Engineer: The target is a putative conserved protein: MAVFAGYVDLRIAVADHVGNRNISDVMSRLTQAAEAWLNQKLRAREQITMDTVTFTSGVGALPADYLEMIALYDTSGRYPLTQGTLQEVKRVNSPYWRYAIDGSSVYLYGVTGSRNIEYYASLPTISASATGSNWLLQKYPNVYLYAVGLEAAKFLRDAELTQATAALLQGAMNDLKIDDERAQWGNGAVRLQMQTP

The starting minibinder is: SSKKLKKDLKIIRKFRKMSDKDALKEAKKILKKYGLEVTKKDEKAIEKIRKKYNMSLGSFLALLIEFAQNAPDGFKSFSELLNFVVFFMFG

Modelled complex:
């Protein structure tokens, strides 16, 4: 099993994957492109994050690393609010239990104060330092390797390596999906017990 | 790993050299081993998609075979495989 201590180890592995063709000048860009792609495709339990949104006159900011809502909770922190459209939330008769998302903002009619938010967060970027790392690089190094390797193969315009690397990436992501489904089943059972009123 | 990469490259290169007729015949045979039947409707979908994304038929068929091989129980129909490949590669 490959274990990457950090970004420098990933760079070496990606360079080897592409036959040591010169990609060093663009490696940070390729890593960031791979992370953007992964943020579109992954919704793993490790991305589940709890935070708060502070509303002022019915408007609050989503967390900077927000990708997708799981739930916005009521004042008690126990019951999820219902998502609606911006138009529904802004109408005169909008109920207090309905919120809307528009861009980076959350709208909750008439509220000033904090609400708990549960959401899928983006991957922390790793390319700023040689020791940069995150949960995905540590737990699923082949997903990272093949995601960056895919961007490298595209950069080099190697159609055959691009196709072969995409297949390897799909296999690695399928392994992650299997592990995640098993873990979410267990977490789901625990969360159902913990969420009883 | 280098063995799996070399195997995948062999499949891609083989299919790129085949005529469209032979490539389709061989791909249908291989995909059937994974329980994936390719209908005439599916063949039309393959042509539409590979043309949209500017791929030769052989290259696109090799891609479909590689995805099926890397998740042998992962797809219950050819349509599911095709939709996943489009989402994964182009979505």
């Amino acid at each position: 099993m490959a274990v990457f201590a950090g970004y420098v180890d990933l760079r070496i592995a990606v360079a080897d994957h592409v036959g040591n063709r010169n990609i060093s000048d663009v490696m940070s860009r390729l890593t960031q492109a791979a992370e953007a792609w992964l943020n579109q495709k992954l919704r793993a339990r490790e991305q589940i994050t709890m935070d708060t949104v502070t509303f002022t006159s019915g408007v609050g900011a989503l967390p900077a690393d927000y990708l997708e809502m799981i739930a916005l909770y009521d004042t008690s922190g126990r019951y999820p609010l219902t998502q609606g459209t911006l138009q529904e939330v802004k109408r005169v008769n909008s109920p207090y239990w309905r919120y809307a998302i528009d861009g980076s903002s959350v709208y909750l009619y008439g509220v000033t104060g904090s609400r708990n938010i549960e959401y899928y967060a983006s991957l922390p970027t790793i390319s700023a330092s040689a020791t940069g790392s995150n949960w995905l690089l540590q737990k699923y190094p082949n997903v990272y390797l093949y995601a960056v390797g895919l961007e490298a193969a595209k950069f080099l315009r190697d159609a055959e390596l691009t196709q072969a690397t995409a297949a390897l990436l799909q296999g690695a992501m399928n392994d992650l999906k299997i592990d995640d489904e098993r873990a979410q089943w267990g977490n789901g059972a625990v969360r159902l017990q913990m969420q009883t009123p | 790993s280098s063995k799996k990469l070399k195997k995948d490259l062999k499949i891609i290169r083989k299919f790129r050299k085949m005529s469209d007729k032979d490539a389709l015949k061989e791909a249908k045979k291989i995909l059937k081993k994974y329980g994936l039947e390719v209908t005439k409707k599916d063949e039309k979908a393959i042509e539409k998609i590979r043309k949209k994304y500017n791929m030769s038929l052989g290259s696109f068929l090799a891609l479909l075979i590689e995805f099926a091989q890397n998740a042998p129980d992962g797809f219950k129909s050819f349509s599911e495989l095709l939709n996943f490949v489009v989402f994964f590669m182009f979505g």

Analyst: All structures here are computed, and every binding effect is a prediction from those modelled interfaces, not a measurement.

Engineer: What do K4→L, L63→W and F84→I do to the binder?

Analyst: They are predicted to weaken binding greatly. Originally, binder K4 rests on target L168, L63 grazes target Q163, and F84 lies against target Q170. The variant has no reliable placement, so its contacts are unknown and no single mutation can be blamed.

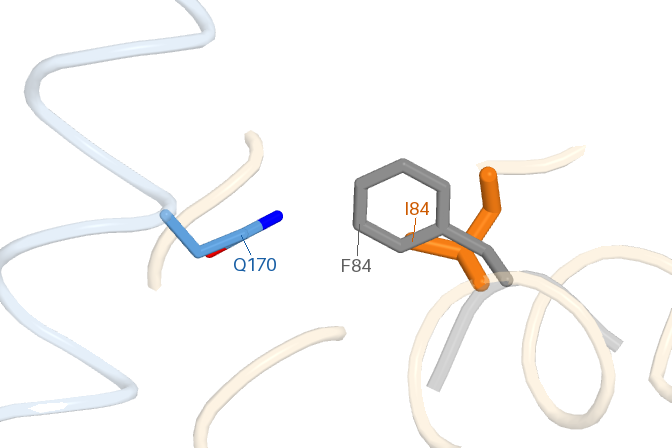
F84→I beside target Q170, overlaid on the earlier pose, with the old side chain gray, the new one orange and target residues blue. Dashes in these pictures mark polar contacts in a single prediction; some don't hold up in repeat predictions, and the text doesn't count them.

Engineer: What about I12→T with F67→Y?

Analyst: Predicted binding is much weaker. I12 in binder helix 1 meets target Q163 and A164, while F67 in helix 4 covers target A166, A167 and Q170. Both mutations add hydroxyls, which may suit these alanine surfaces poorly, but no dependable pose emerges to confirm it.

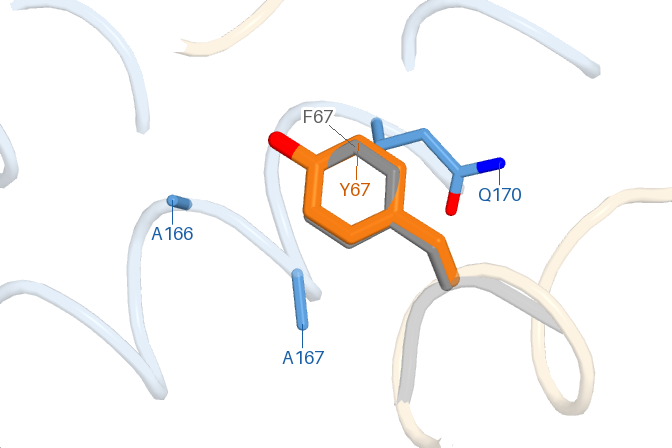
F67→Y overlaid on the earlier pose, with target A166, A167 and Q170.

Engineer: And F88→V alone?

Analyst: That is predicted to weaken binding sharply. F88 in binder helix 5 nestles against target W37, L169, Q170 and M173, a largely hydrophobic patch. Valine is probably too short to fill it, and the binder's placement becomes uncertain.

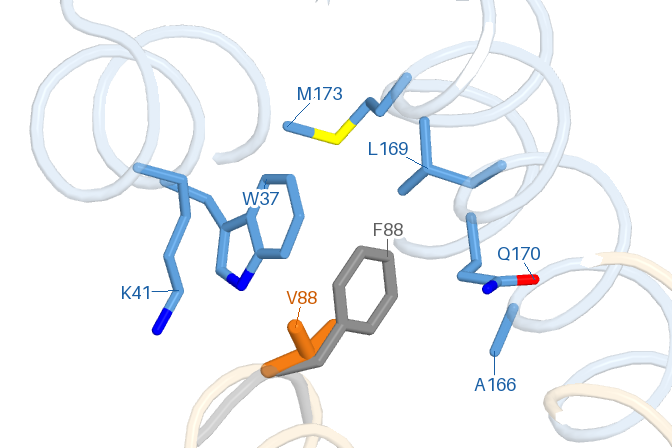
F88→V overlaid on the earlier pose, with target W37, L169, Q170 and M173.

Engineer: How do L9→V and F87→H fare?

Analyst: Modelled binding falls steeply. Binder L9 touches target E160 and A164, and F87 leans on target K41, also hydrogen-bonding to it through the backbone. Both replacements offer less hydrophobic surface, a possible cause, though their contacts are unresolved.

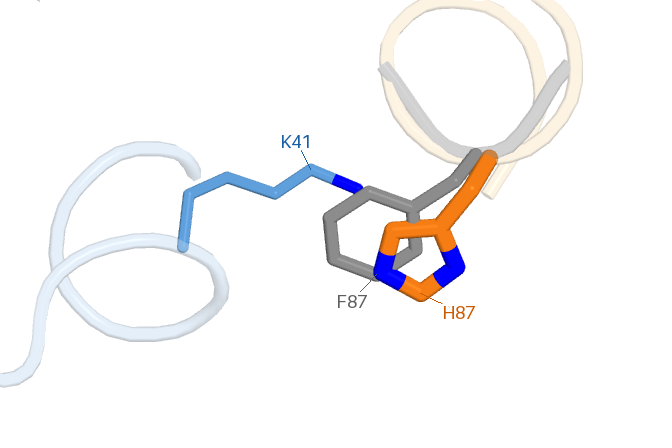
F87→H overlaid on the earlier pose, with target K41.

Engineer: Suppose F87→H comes with L63→F and F88→L?

Analyst: Expect far weaker binding. This removes both binder rings facing target K41 and the W37 patch, while adding bulk near target Q163. Without a trustworthy pose, those effects cannot be separated.

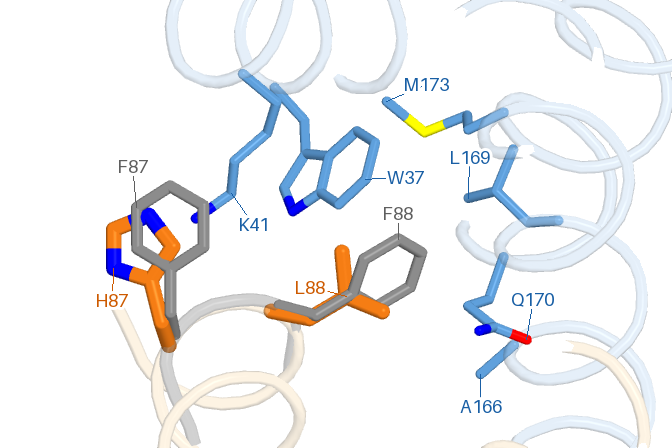
F88→L and F87→H overlaid on the earlier pose, with target W37, K41 and M173.

Engineer: What happens with D8→E, I12→M and R13→E?

Analyst: Together they are predicted to weaken binding severely. Binder D8 and I12 sit against target A164, and R13 forms a salt bridge with target E160. Reversing that charge plausibly creates repulsion, although the new arrangement is uncertain.

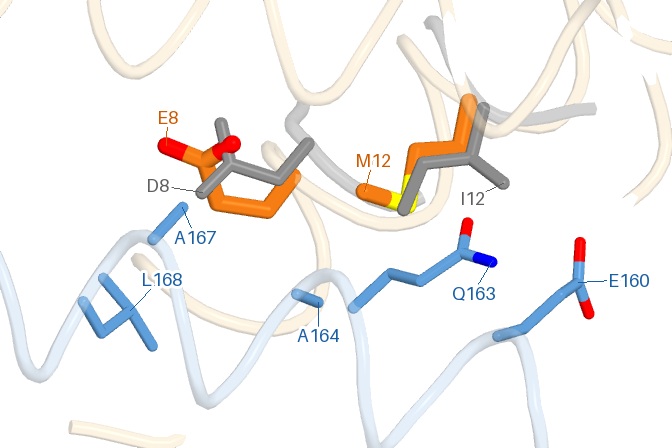
I12→M and D8→E with target E160, Q163 and A164.

Engineer: And K4→D, I12→Y and G91→E?

Analyst: Computed binding is much weaker, with no settled pose. Binder K4 loses the long chain that lies on target L168, and tyrosine may crowd target Q163 and A164. The binder's terminal G91 only brushes target K41 to begin with.

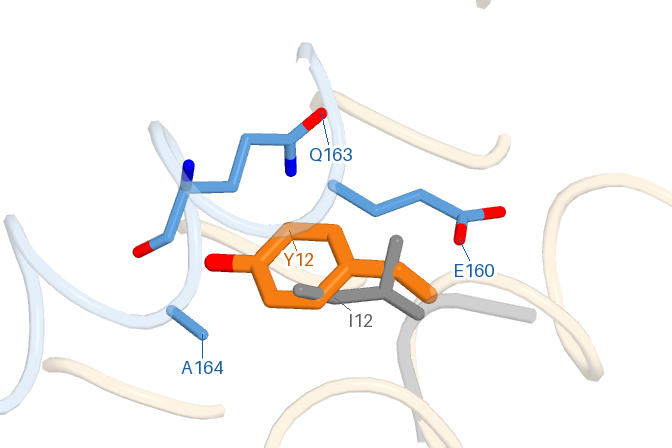
I12→Y overlaid on the earlier pose, with target E160, Q163 and A164.

Engineer: What comes of E66→D, F67→I and F75→Y?

Analyst: A large predicted weakening. Binder E66 and F67 both contact target A167, while loop residue F75 skims target Q170. Shorter side chains might cover that target helix less well, but the variant cannot be placed with confidence.

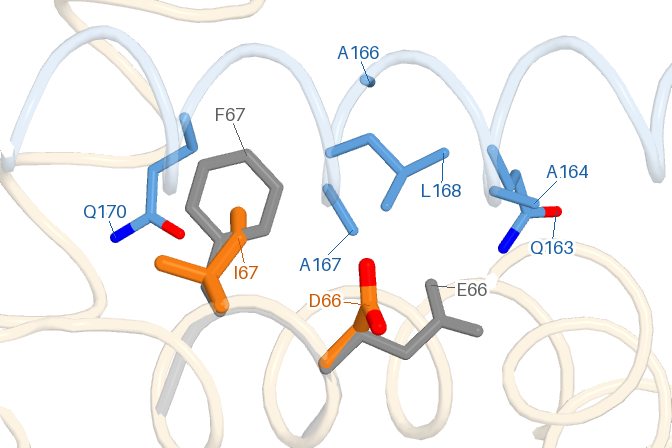
E66→D and F67→I overlaid on the earlier pose, with target A166, A167 and Q170.

Engineer: How about R16→K and F67→L?

Analyst: The pair is predicted to weaken binding greatly. Binder R16 makes another salt bridge to target E160, and lysine keeps the charge but lacks arginine's broad hydrogen-bonding group. Leucine removes the ring over target A166 and A167. No reliable pose shows which matters.

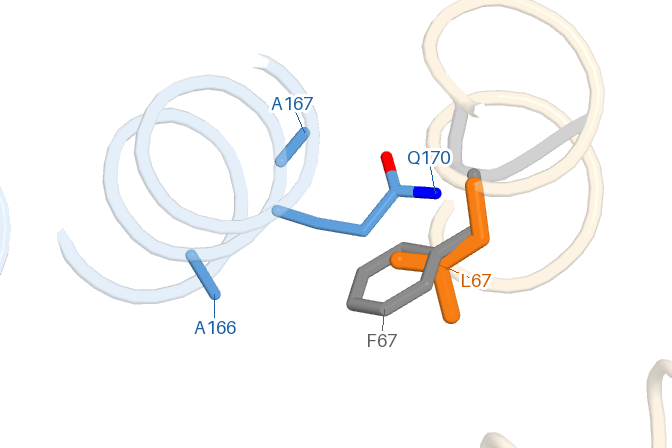
F67→L overlaid on the earlier pose, with target A166, A167 and Q170.

Engineer: What does L5→I do?

Analyst: It sharply weakens predicted binding. L5 in binder helix 1 fits among target H17, L161 and L168. Isoleucine's contacts are unresolved, but it is the same size and branches nearer the backbone, which suggests that shape matters here.

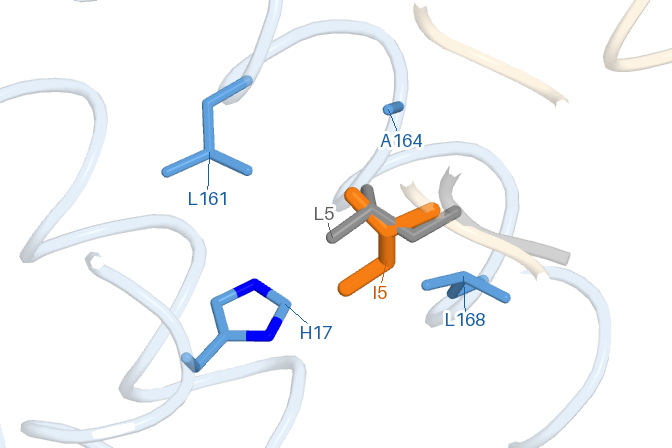
L5→I with target H17, L161 and L168.

Engineer: And R13→H, E66→Q and F88→T?

Analyst: Binding is expected to weaken drastically, and no clear pose remains. The binder gives up an arginine paired with target E160 and the ring against target W37, and alters a side chain on target A167. Valine's result at 88 makes the similarly small threonine a suspect.

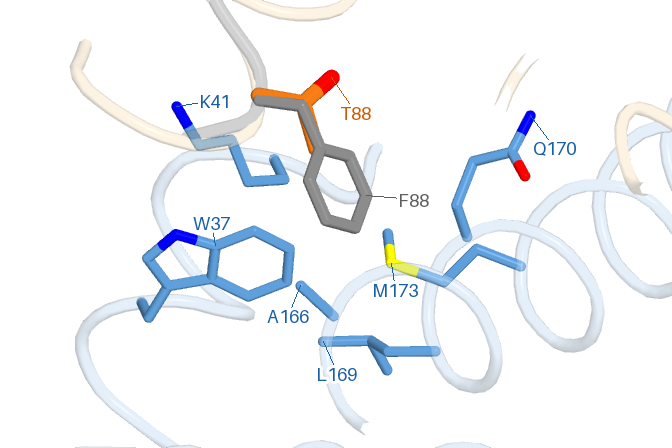
F88→T overlaid on the earlier pose, with target W37, L169 and M173.

Engineer: What about E66→V with N70→Q?

Analyst: They are predicted to strengthen binding greatly, and this variant replaces the start as the current lead. In binder helix 4, V66 contacts target A167 as glutamate does. Q70 rests against that alanine, replacing N70's hydrogen bond to its backbone. Binder S59 also loses its backbone hydrogen bond to target Q163. Uncharged packing around a small hydrophobic residue may outweigh those losses, though neither mutation is tested alone.

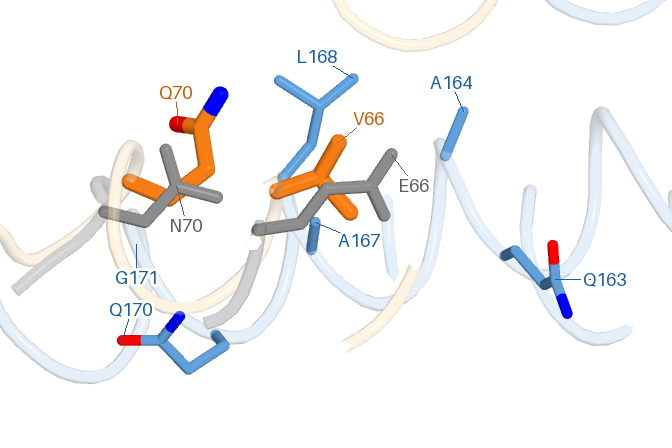
N70→Q and E66→V with target A167, L168 and Q170.

Engineer: How does F87→W compare with the current lead?

Analyst: Predicted binding strengthens, so W87 is carried forward. In the design with V66 and Q70, binder F87 only grazes target K41. Tryptophan lies against it and restores the backbone hydrogen bond, probably because its broader ring better covers the lysine's hydrocarbon chain.

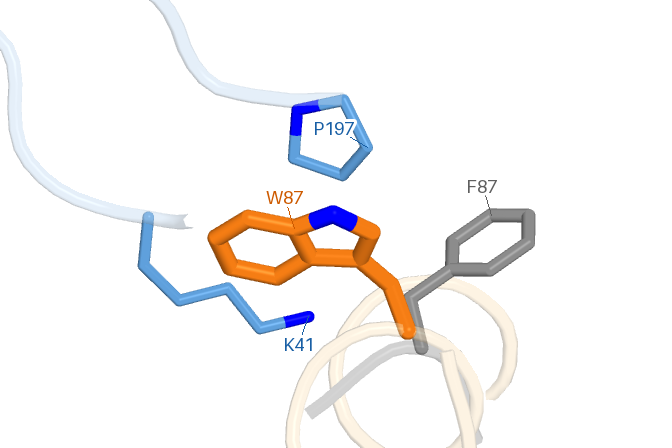
F87→W with target K41 and P197.

Engineer: And D8→N, R50→A and G74→A?

Analyst: These are predicted to strengthen binding, and all three join the current lead. Binder N8 keeps the contact with target A164 and adds a hydrogen bond to its backbone, which an amide can donate and a charged aspartate cannot. Position 50 in helix 3 has no lasting target contact before or after. Binder A74 now brushes target N174, and binder A71 settles against it too. The credit cannot be divided.

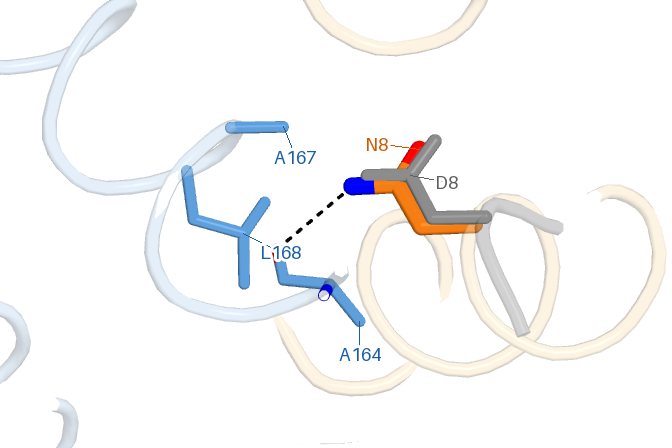
D8→N with target A164, A167 and L168.

Engineer: What do L63→Y and F88→L do?

Analyst: They greatly weaken modelled binding and leave the placement uncertain. In the current lead, L63 rests on target Q163, and F88 spans target W37, A166, L169, Q170 and M173. Losing that ring is again a plausible cause, though tyrosine's bulk may contribute.

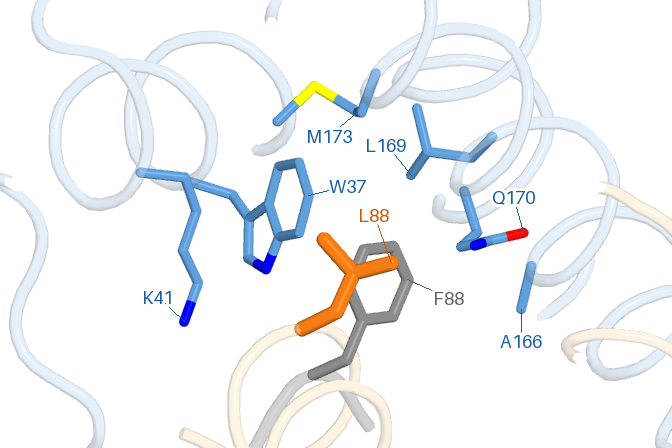
F88→L with target W37, A166, L169 and M173.

Engineer: How about N8→V, S59→N and F67→L?

Analyst: Predicted binding is essentially unchanged, so the current lead stays. V8 loses the hydrogen bond but touches target A164 and L168. N59 turns a glancing contact with target Q163 into packing and a backbone hydrogen bond. L67 leaves target A166 and A167, keeping Q170 and reaching N174.

Elsewhere, binder L63 moves from target Q163 to A167 and Q170, and F75 gains target N174, while binder L5 and I12 lose target A164 and E160 respectively. Gains seem to offset losses, so the ring at 67 is dispensable in this setting.

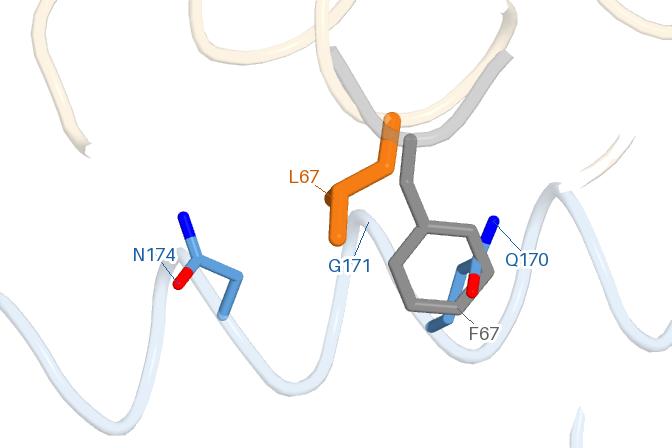
F67→L with target Q170, G171 and N174, the old binder overlaid on the new pose.

Engineer: And S59→K, L63→H and F67→W?

Analyst: The prediction is far weaker binding. These helix 4 positions face target Q163, A166, A167 and Q170. Larger or more polar side chains may fit poorly there, but no convincing pose shows how.

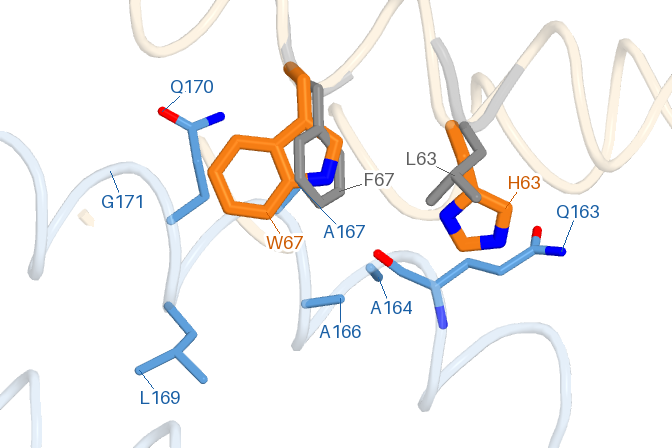
F67→W and L63→H overlaid on the earlier pose, with target Q163, A167 and Q170.

Engineer: What about S59→V, L63→F and F84→S?

Analyst: They are predicted to weaken binding substantially. V59 skims target Q163 as serine does, F63 keeps target Q163 and adds A166, and binder Q70 gains target L168. However, S84 loses phenylalanine's contact with target Q170. That loss may dominate, though it is not isolated.

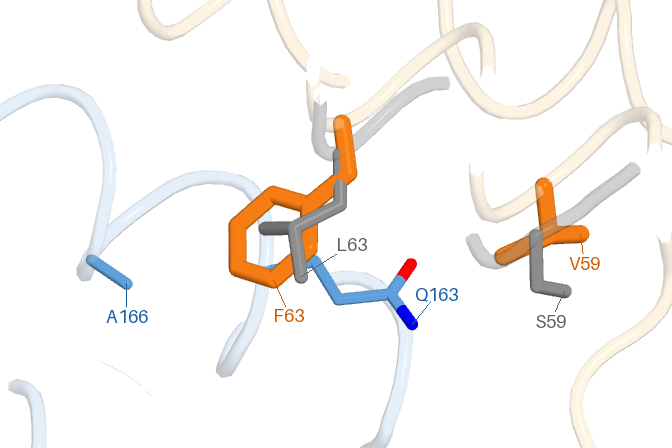
L63→F and S59→V with target Q163 and A166.

Engineer: Which design is best overall?

Analyst: The one carrying D8→N, R50→A, E66→V, N70→Q, G74→A and F87→W. It has a confidently modelled interface and is predicted to bind far more strongly than the start.

Its sequence is: SSKKLKKNLKIIRKFRKMSDKDALKEAKKILKKYGLEVTKKDEKAIEKIAKKYNMSLGSFLALLIVFAQQAPDAFKSFSELLNFVVWFMFG

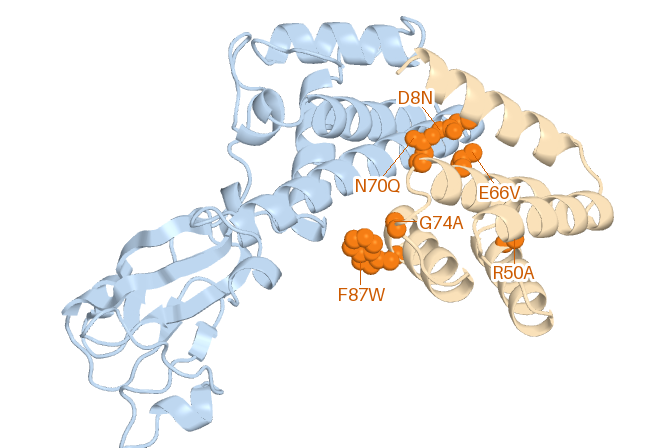
The final complex, target pale blue and binder pale orange, with side chains that differ from the start as orange spheres.

Engineer: What does this target want from a binder?

Analyst: The predictions favor close packing along the target helix from E160 to N174. In binder helix 1, that means leucine at 5, aliphatic L9 and I12, an amide at 8 for target A164's backbone, and arginines at 13 and 16 for target E160. In helix 4, they favor uncharged V66 and Q70 together around target A167, with leucine at 63 and a hydrophobic residue at 67. In helix 5, they favor aromatics: F84 on target Q170, W87 on target K41, and F88 in the target's W37 patch.

The clearest things to avoid are isoleucine at binder position 5 and valine at 88, each damaging alone in the predictions. Combined mutations also argue, less directly, against replacing I12, F84 or either arginine, and against putting a ring at 63.